# Side-chain changes in an antibody Fv against ferredoxin

This site on Pyrococcus furiosus ferredoxin mixes hydrophobic side chains with aspartates and exposed loop backbone. A binder has to cover the nonpolar patches without stripping water from polar groups and leaving them unpaired.

Target sequence: AWKVSVDQDTCIGDAICASLCPDVFEMNDEGKAQPKVEVIEDEELYNCAKEAMEACPVSAITIEEA

Starting Fv: VH: QVQLQQSGPRLVRPSQTLSLTCAISGDSVSNIFSHWSWIRQSPSRGLEWLGRTFYTSKWWNDYAVSVKSRITVNPDTSRNQFTLQLNSVTPEDTALYYCARVNILLYRNAFDYWGQGTLVTVSS VL: QSALTQPASVSGSPGQSITISCTGTSSDVRYWNIVSWYQQHPDKAPKVLLYDATKRPSGVSSRFSGSKSGNTASLTISGLQAEDQADYHCSSYDSSKKRVFGGGTKLTVL

This is the structural model for those sequences.
């Protein structure tokens, strides 16, 4: 299982992660990405989230094993 | 090949609404990897980003602080275009207006295609 | 006042190299991973030259290169040619996380 977080102070609202991985990420009312769920158990969702994390230009996404 | 075609020039009187259209070919306004922006250019302020619209699981808008209270950017999926509405204009809104695309898979946050530009003059 | 500062003008002779700077007020180096550069000839829309500070889109000459250090990004044009005479703009994000452009730099090729 994996825990996903998005640093709200660092996020620039480019929506790259919500576009690449809409099952894991959404845009919040402040125009920043946030996870839809705190914990991922599905390996396909993990791979999607990892792709979004690596594409983030400001490194705002963190994925930790839980 | 992506092309962005803007509607022609506008003379707009102070306090009225500036309205522009950007027609898209070679891409879809609802493409989840494309973001659609309006940018203006004037001698005094240079290039100034105004706002964007884009679709993920729903339509989202993002506007510059300086114009947030007056601006609307709307998609039109049936005509494959997006529009700019800027309310309550003053002569300081006189500028050359561009629409532009970002494709987040291709060149990340960079604007890779631009419209031809529309000169809008706000004058009584 | 732009959040990104560029020199108003630079000049060089054919064959030389020149560098245009783009300096912000933030010391957070992560903003400088997302700088883009645009070339704009008179009466034309801007054209992207670089993204992610150093990367070239397909079709952009290797004479255009980018770098970053601290709160400054730089565009270097080597082997100057007459057609390089244009305005050059940098773009990134401000402290409110909104898109901003530098004030622009006019390059004259003498």
């Amino acid at each position: 299982a994996w825990k996903v977080s998005v640093d709200q102070d660092t996020c620039i609202g480019d929506a790259i992660c919500a576009s690449l991985c809409p099952d894991v990420f959404e845009m919040n009312d402040e125009g920043k990405a946030q996870p839809k769920v705190e914990v991922i158990e599905d390996e396909e969702l993990y791979n999607c989230a990892k792709e979004a994390m690596e594409a983030c230009p400001v490194s705002a996404i963190t994925i930790e094993e839980a | 090949q992506v092309q962005l075609q803007q509607s022609g020039p506008r003379l707009v009187r102070p306090s009225q609404t500036l309205s522009l259209t950007c027609a898209i070919s070679g891409d879809s306004v609802s493409n989840i990897f494309s973001h659609w922006s309006w940018i203006r250019q004037s001698p005094s302020r240079g290039l100034e980003w105004l706002g964007r619209t884009f679709y993920t699981s729903k339509w989202w808008n993002d506007y510059a602080v300086s114009v947030k209270s007056r601006i609307t950017v709307n998609p039109d999926t049936s005509r494959n275009q997006f529009t700019l509405q800027l309310n309550s204009v003053t002569p300081e809104d006189t500028a050359l207006y561009y629409c532009a695309r970002v494709n987040i898979l291709l060149y990340r946050n960079a604007f890779d295609y631009w419209g031809q530009g529309t000169l809008v003059t706000v004058s009584s | 006042q732009s959040a990104l500062t560029q020199p108003a003008s630079v000049s060089g002779s054919p064959g030389q190299s020149i560098t245009i700077s783009c300096t912000g007020t933030s010391s957070d180096v992560r903003y400088w991973n997302i700088v883009s550069w645009y070339q704009q000839h008179p009466d034309k829309a801007p054209k992207v030259l670089l993204y992610d500070a150093t990367k070239r889109p397909s079709g952009v000459s290797s004479r255009f290169s980018g770098s970053k250090s601290g709160n400054t990004a730089s565009l270097t044009i080597s082997g100057l040619q007459a057609e390089d005479q244009a305005d050059y703009h940098c773009s990134s994000y401000d402290s409110s996380k909104k898109r901003v452009f530098g004030g622009g730099t006019k390059l004259t090729v003498l």

All structures and binding outcomes described here were predicted by computer, not measured. HC and LC mark the antibody's heavy and light chains, each numbered sequentially, and residues without a chain label belong to ferredoxin. Each mutant was made from, and compared with, the best design so far, called the parent.

(1) The first mutant combined HC Val29Ile, HC Thr56Asn and HC Asn109Leu. HC Val29 had no stable contact, HC Thr56 lay against Ala18, and HC Asn109 grazed Ile12, Asp14 and Pro57. The mutant ranked better and became the parent. HC Asn56 touched Ala15 and Ala18 and hydrogen-bonded to Ser19, while HC Leu109 settled against Asp14 and Pro57. Either the bond or the closer fit may have helped, but no change was tested alone.

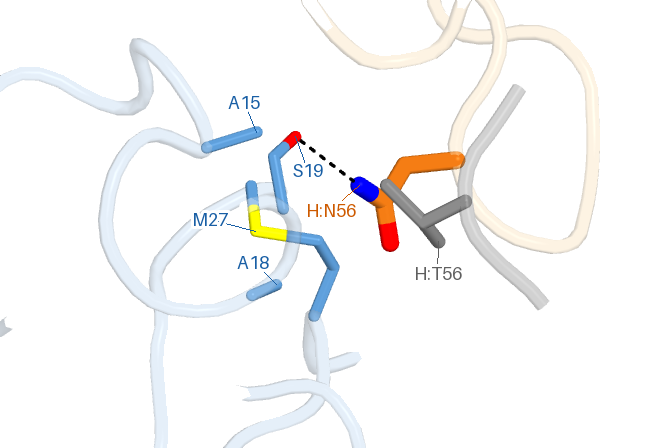
HC Thr56Asn near Ala15, Ala18, Ser19 and Met27, with the old side chain gray, the new one orange and target residues blue. Only one of the repeated predictions is pictured each time, with dashes for its possible hydrogen bonds; the description keeps to bonds found in a majority of the models.

(2) HC Ile32Ser shortened a residue that rested on Ser19 and bonded to it through the backbone. The change was predicted to be neutral and was not kept. Serine lost the packing but retained the hydrogen bond, which needs no particular side chain.

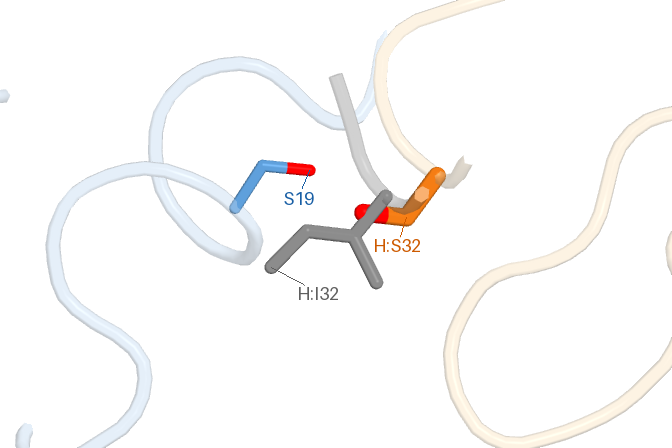
HC Ile32Ser beside target Ser19.

(3) HC Arg108Leu replaced a hydrogen-bond donor to the Ala55 backbone, and LC Tyr93Phe removed the hydroxyl from a ring lying on Ile12. The mutant ranked about level with the parent, which stayed. The leucine only brushed Ile16, Ala55 and Pro57, while the phenylalanine still covered Ile12. The lost bond was apparently dispensable, or offset by new contacts elsewhere.

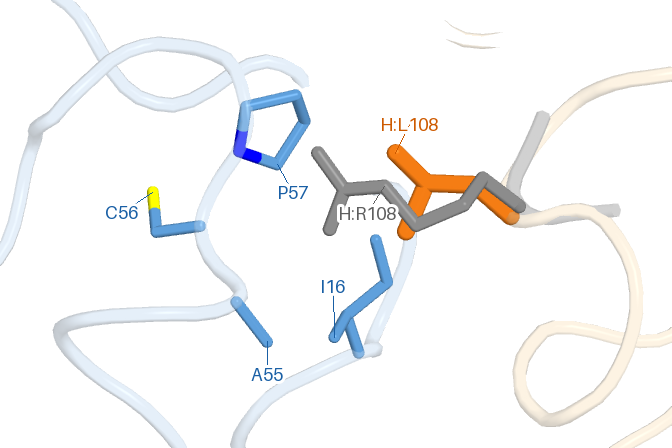
HC Arg108Leu with target Ile16, Ala55, Cys56 and Pro57.

(4) HC Ile32Gln put a polar amide in place of the isoleucine against Ser19. Predicted binding was essentially unchanged, and the parent was retained. Glutamine preserved both the packing and the backbone bond, again suggesting a tolerant position.

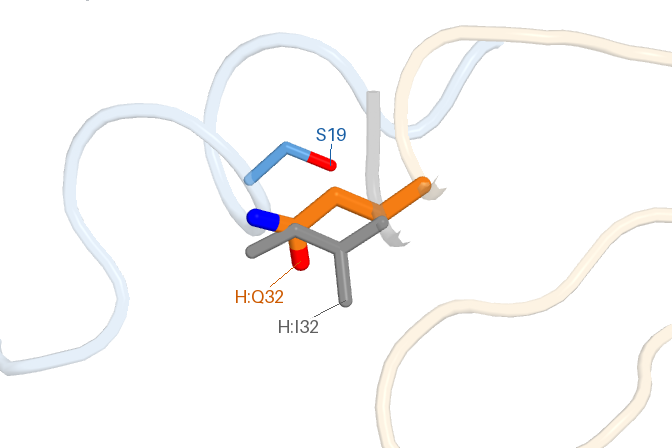
HC Ile32Gln beside target Ser19.

(5) HC Trp60Phe shrank a ring lying over Met27 and Gly31, while LC Arg30Met replaced an arginine that bonded to Thr10 and touched Val58. Together they were predicted to improve binding, and both were carried forward. The smaller ring kept the same partners, the methionine had no lasting contact in this model, and HC Lys58 gained a salt bridge to Asp29. That charge pairing may have contributed, though neither change could be credited separately.

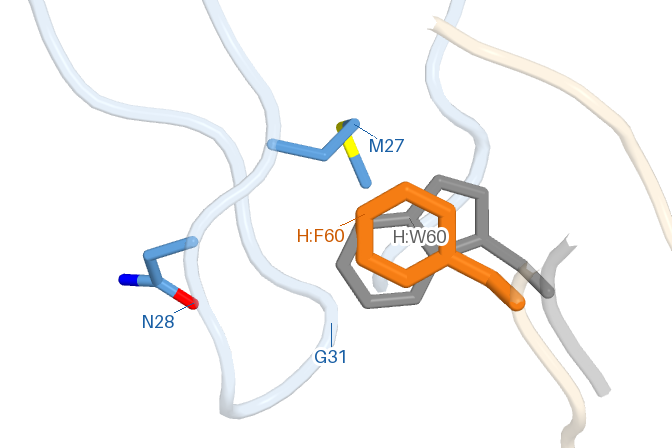
HC Trp60Phe with target Met27, Asn28 and Gly31.

(6) HC Ile32Tyr, HC Arg52Gln and HC Phe60Ile came together. The isoleucine had touched Ser19, the arginine had bonded to the Gly13 backbone, and the phenylalanine had covered Met27 and Gly31. The mutant ranked slightly worse and was dropped. Tyrosine maintained the Ser19 contacts, but glutamine lost Gly13 and the new isoleucine missed Gly31. Either loss could explain the small decline.

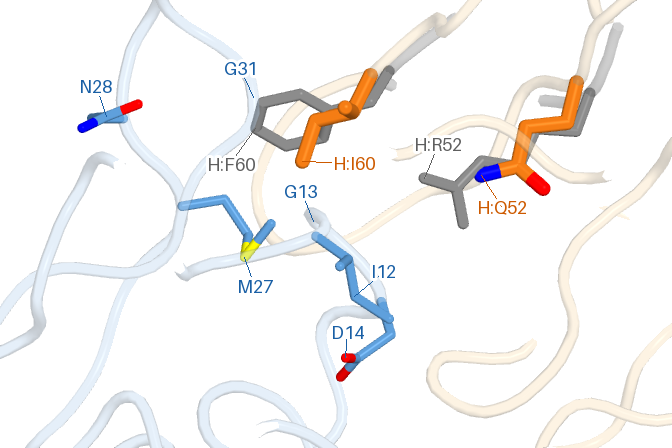
HC Phe60Ile and HC Arg52Gln with target Gly13, Asp14, Met27 and Gly31.

(7) LC Ile34Tyr enlarged a side chain that sat against Pro57. This mutant was predicted to bind far more weakly and was discarded. Tyrosine reached Ile12 and Val58 as well as Pro57, so the contacts did not explain the result. The ring may have been too bulky to fit comfortably.

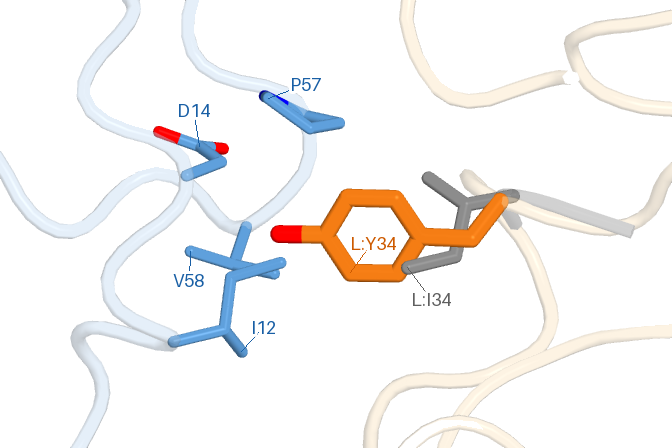
LC Ile34Tyr with target Ile12, Asp14, Pro57 and Val58.

(8) HC Asn56Val was paired with LC Lys97Gly. The asparagine had bonded to Ser19 and touched Met27, while the lysine had bonded to the Asp9 backbone and lain along Thr10 and Ile12. The predicted effect was negative, so neither was kept. Valine met Ala18, Ser19 and Pro22 without a hydrogen bond, glycine scarcely reached Ile12, and the antibody shifted on the target. Losing either polar contact might have allowed the movement.

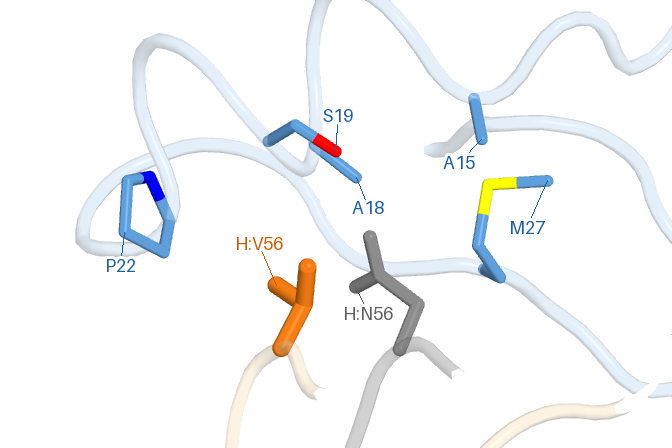
HC Asn56Val with target Ala18, Ser19, Pro22 and Met27.

(9) LC Trp32Met changed a residue with no persistent target contact. It was predicted to be beneficial and entered the parent. Methionine did not engage the target either, leaving the gain unexplained by contacts, although an indirect effect on its loop was possible.

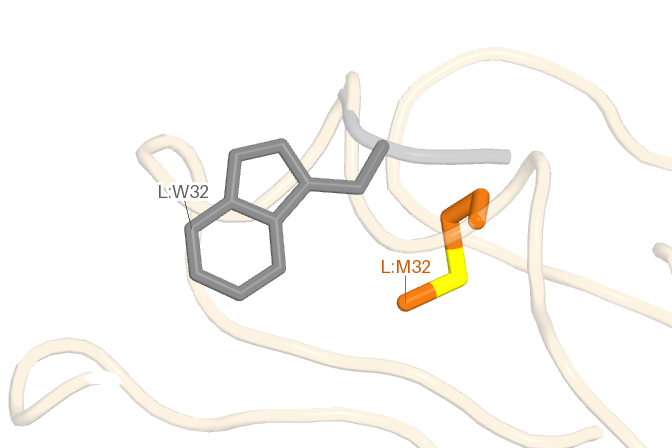
LC Trp32Met, with the old binder laid onto the new pose and no target residue near enough to draw.

(10) LC Lys97Gly, now alone, removed the side chain that met Asp9, Thr10 and Ile12. The ranking hardly moved, and lysine stayed. Glycine kept only a glancing contact with Ile12, so the lysine's interactions seemed to add little. This pointed to HC Asn56Val as the likelier cause of the decline in mutant 8, albeit in a slightly different parent.

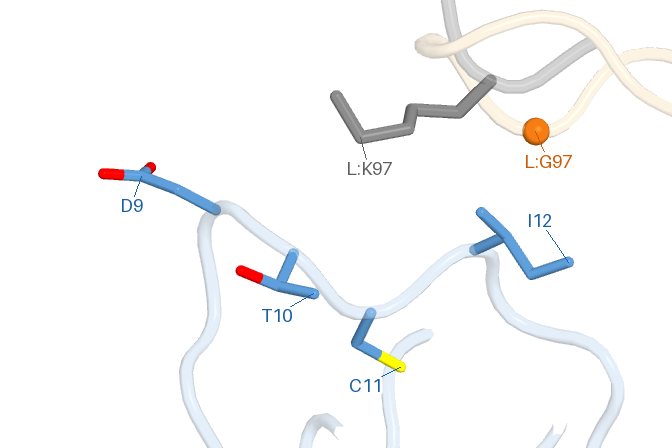
LC Lys97Gly with target Asp9, Thr10, Cys11 and Ile12.

(11) HC Ile104Glu introduced an acid where isoleucine had leaned on Ile16. The change was predicted to improve binding slightly and was adopted. Glutamate touched Ile16 and Asp14, despite the normally unfavorable closeness of like charges. Meanwhile HC His35 gained a bond to the Asp14 backbone, and HC Phe33 gained contact with Ile16 and Leu20. These adjustments may have outweighed the repulsion.

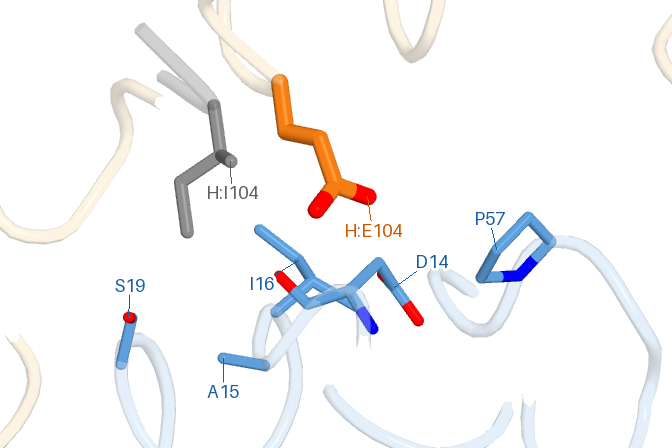
HC Ile104Glu with target Asp14, Ala15 and Ile16.

(12) HC Asn56Glu exchanged the amide that met Ser19 and Met27 for a longer, charged group. It was predicted to impair binding and was set aside. Glutamate kept those contacts and added Ala15 and Ala18, but the salt bridge between HC Lys58 and Asp29 disappeared. That loss, or the cost of partly burying a carboxylate, may have been responsible.

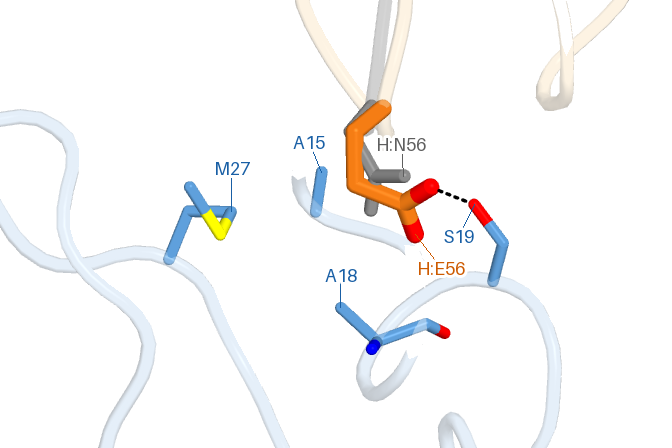
HC Asn56Glu with target Ala15, Ala18, Ser19 and Met27.

(13) HC Glu104Tyr placed an aromatic ring where glutamate had touched Asp14 and Ile16. The mutant ranked far worse, and glutamate remained. Tyrosine kept Ile16, removed the like-charge pairing and bonded to the Ala55 backbone. Those contacts gave no clear reason for the drop, but the space may suit only smaller side chains.

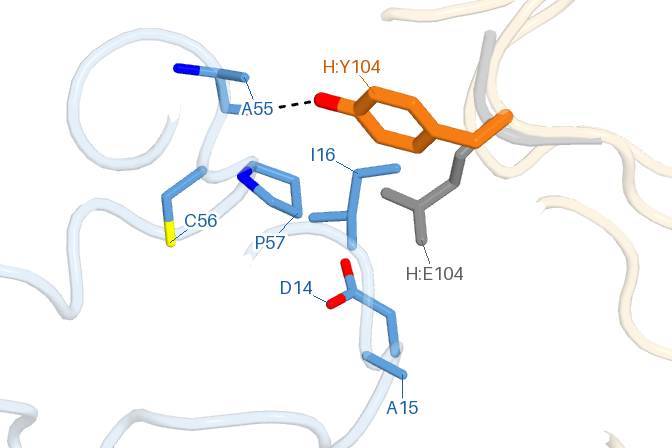
HC Glu104Tyr with target Asp14, Ile16, Ala55 and Pro57.

(14) HC Glu104Val replaced the same neighbor of Asp14 and Ile16, while HC Leu105Val shortened a residue that skimmed Leu20. The pair was predicted to be neutral and was not adopted. HC Val104 rested on Ile16, and HC Val105 stayed at the fringe of Leu20. Modest size therefore seemed to matter more than charge at HC position 104.

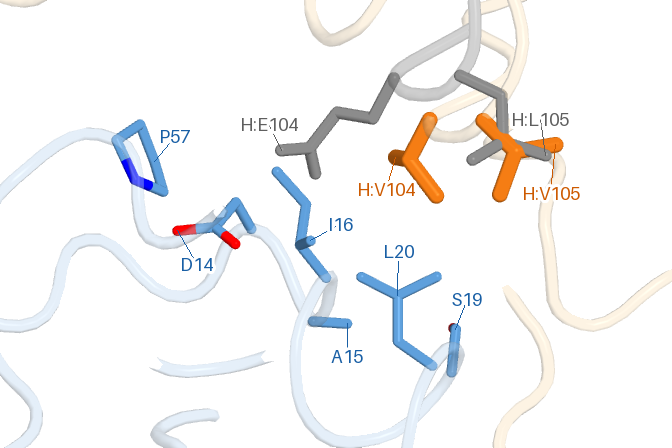
HC Glu104Val and HC Leu105Val with target Asp14, Ile16 and Leu20.

(15) HC Arg52Asp reversed the charge of the residue bonded to Gly13, and HC Phe60Ile removed the ring over Met27 and Gly31. The predicted effect was strongly negative, and the parent stood. Aspartate made no stable contact, and isoleucine held only Met27. Mutant 6 had lost the same contacts at these positions with a much smaller penalty, suggesting repulsion from nearby Asp14, although the two designs also differed elsewhere.

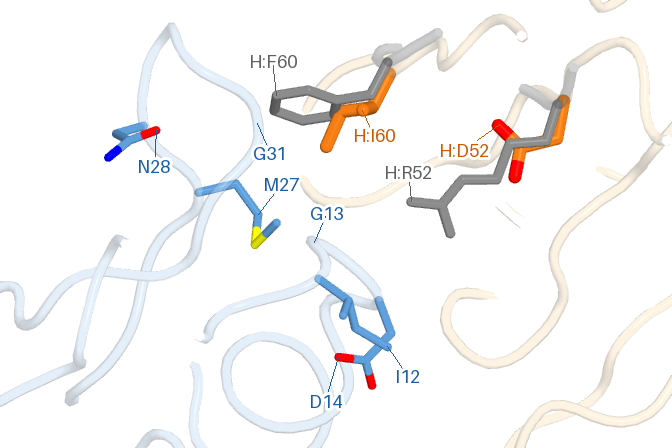
HC Phe60Ile and HC Arg52Asp with target Gly13, Asp14, Met27 and Gly31.

(16) HC Glu104Tyr was combined with LC Tyr93Phe, altering the glutamate beside Asp14 and Ile16 and the ring on Ile12. The combination was predicted to be highly deleterious and was rejected. HC Tyr104 contacted Ile16 and Leu20 and bonded to the Ala55 backbone, while LC Phe93 stayed on Ile12. Given mutant 13, the heavy-chain tyrosine was the probable cause.

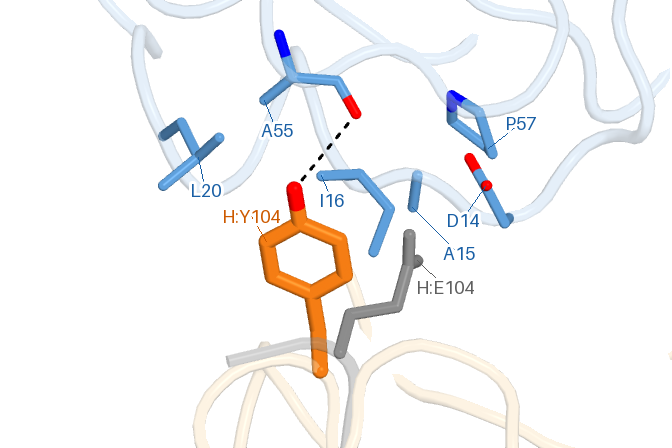
HC Glu104Tyr with target Asp14, Ile16, Leu20 and Ala55.

The best design overall was mutant 11, carrying HC Val29Ile, HC Thr56Asn, HC Trp60Phe, HC Ile104Glu, HC Asn109Leu, LC Arg30Met and LC Trp32Met. It ranked far better than the starting Fv, and its interface was predicted with moderate confidence.

Final Fv: VH: QVQLQQSGPRLVRPSQTLSLTCAISGDSISNIFSHWSWIRQSPSRGLEWLGRTFYNSKWFNDYAVSVKSRITVNPDTSRNQFTLQLNSVTPEDTALYYCARVNELLYRLAFDYWGQGTLVTVSS VL: QSALTQPASVSGSPGQSITISCTGTSSDVMYMNIVSWYQQHPDKAPKVLLYDATKRPSGVSSRFSGSKSGNTASLTISGLQAEDQADYHCSSYDSSKKRVFGGGTKLTVL

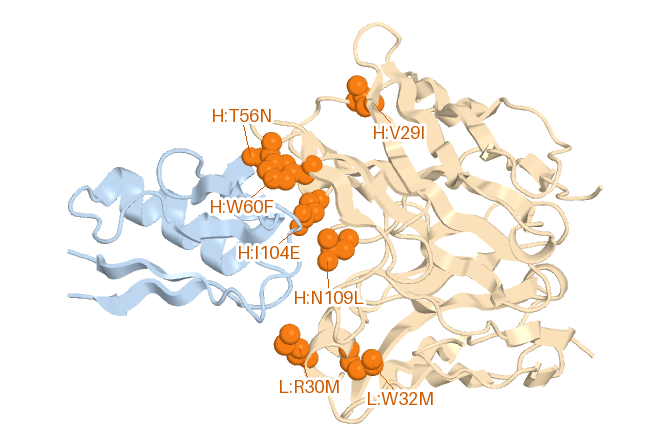
The final complex, with ferredoxin pale blue, the Fv pale orange and side chains that differ from the start as orange spheres.

Against this target, the predictions favored nonpolar cover interspersed with hydrogen-bond donors. Cover came from HC Phe33 on Ile16 and Leu20, HC Phe54 on Ala15, HC Phe60 on Met27 and Gly31, HC Leu109 and LC Ile34 on Pro57, and an aromatic ring at LC position 93 on Ile12. The favored polar arrangement had the neutral amide of HC Asn56 at Ser19, HC Arg52 and HC His35 at the backbone of Gly13 and Asp14, and HC Lys58 opposite Asp29. Several of these residues were never varied, so their importance rested on modelled contacts alone.

HC positions 32 and 108 and LC position 97 appeared tolerant, and methionine was preferred to tryptophan at LC position 32. The predictions disfavored tyrosine in place of smaller residues at HC position 104 and LC position 34, glutamate and probably valine at HC position 56, and probably aspartate at HC position 52. Added contacts alone were a poor guide to tighter predicted binding.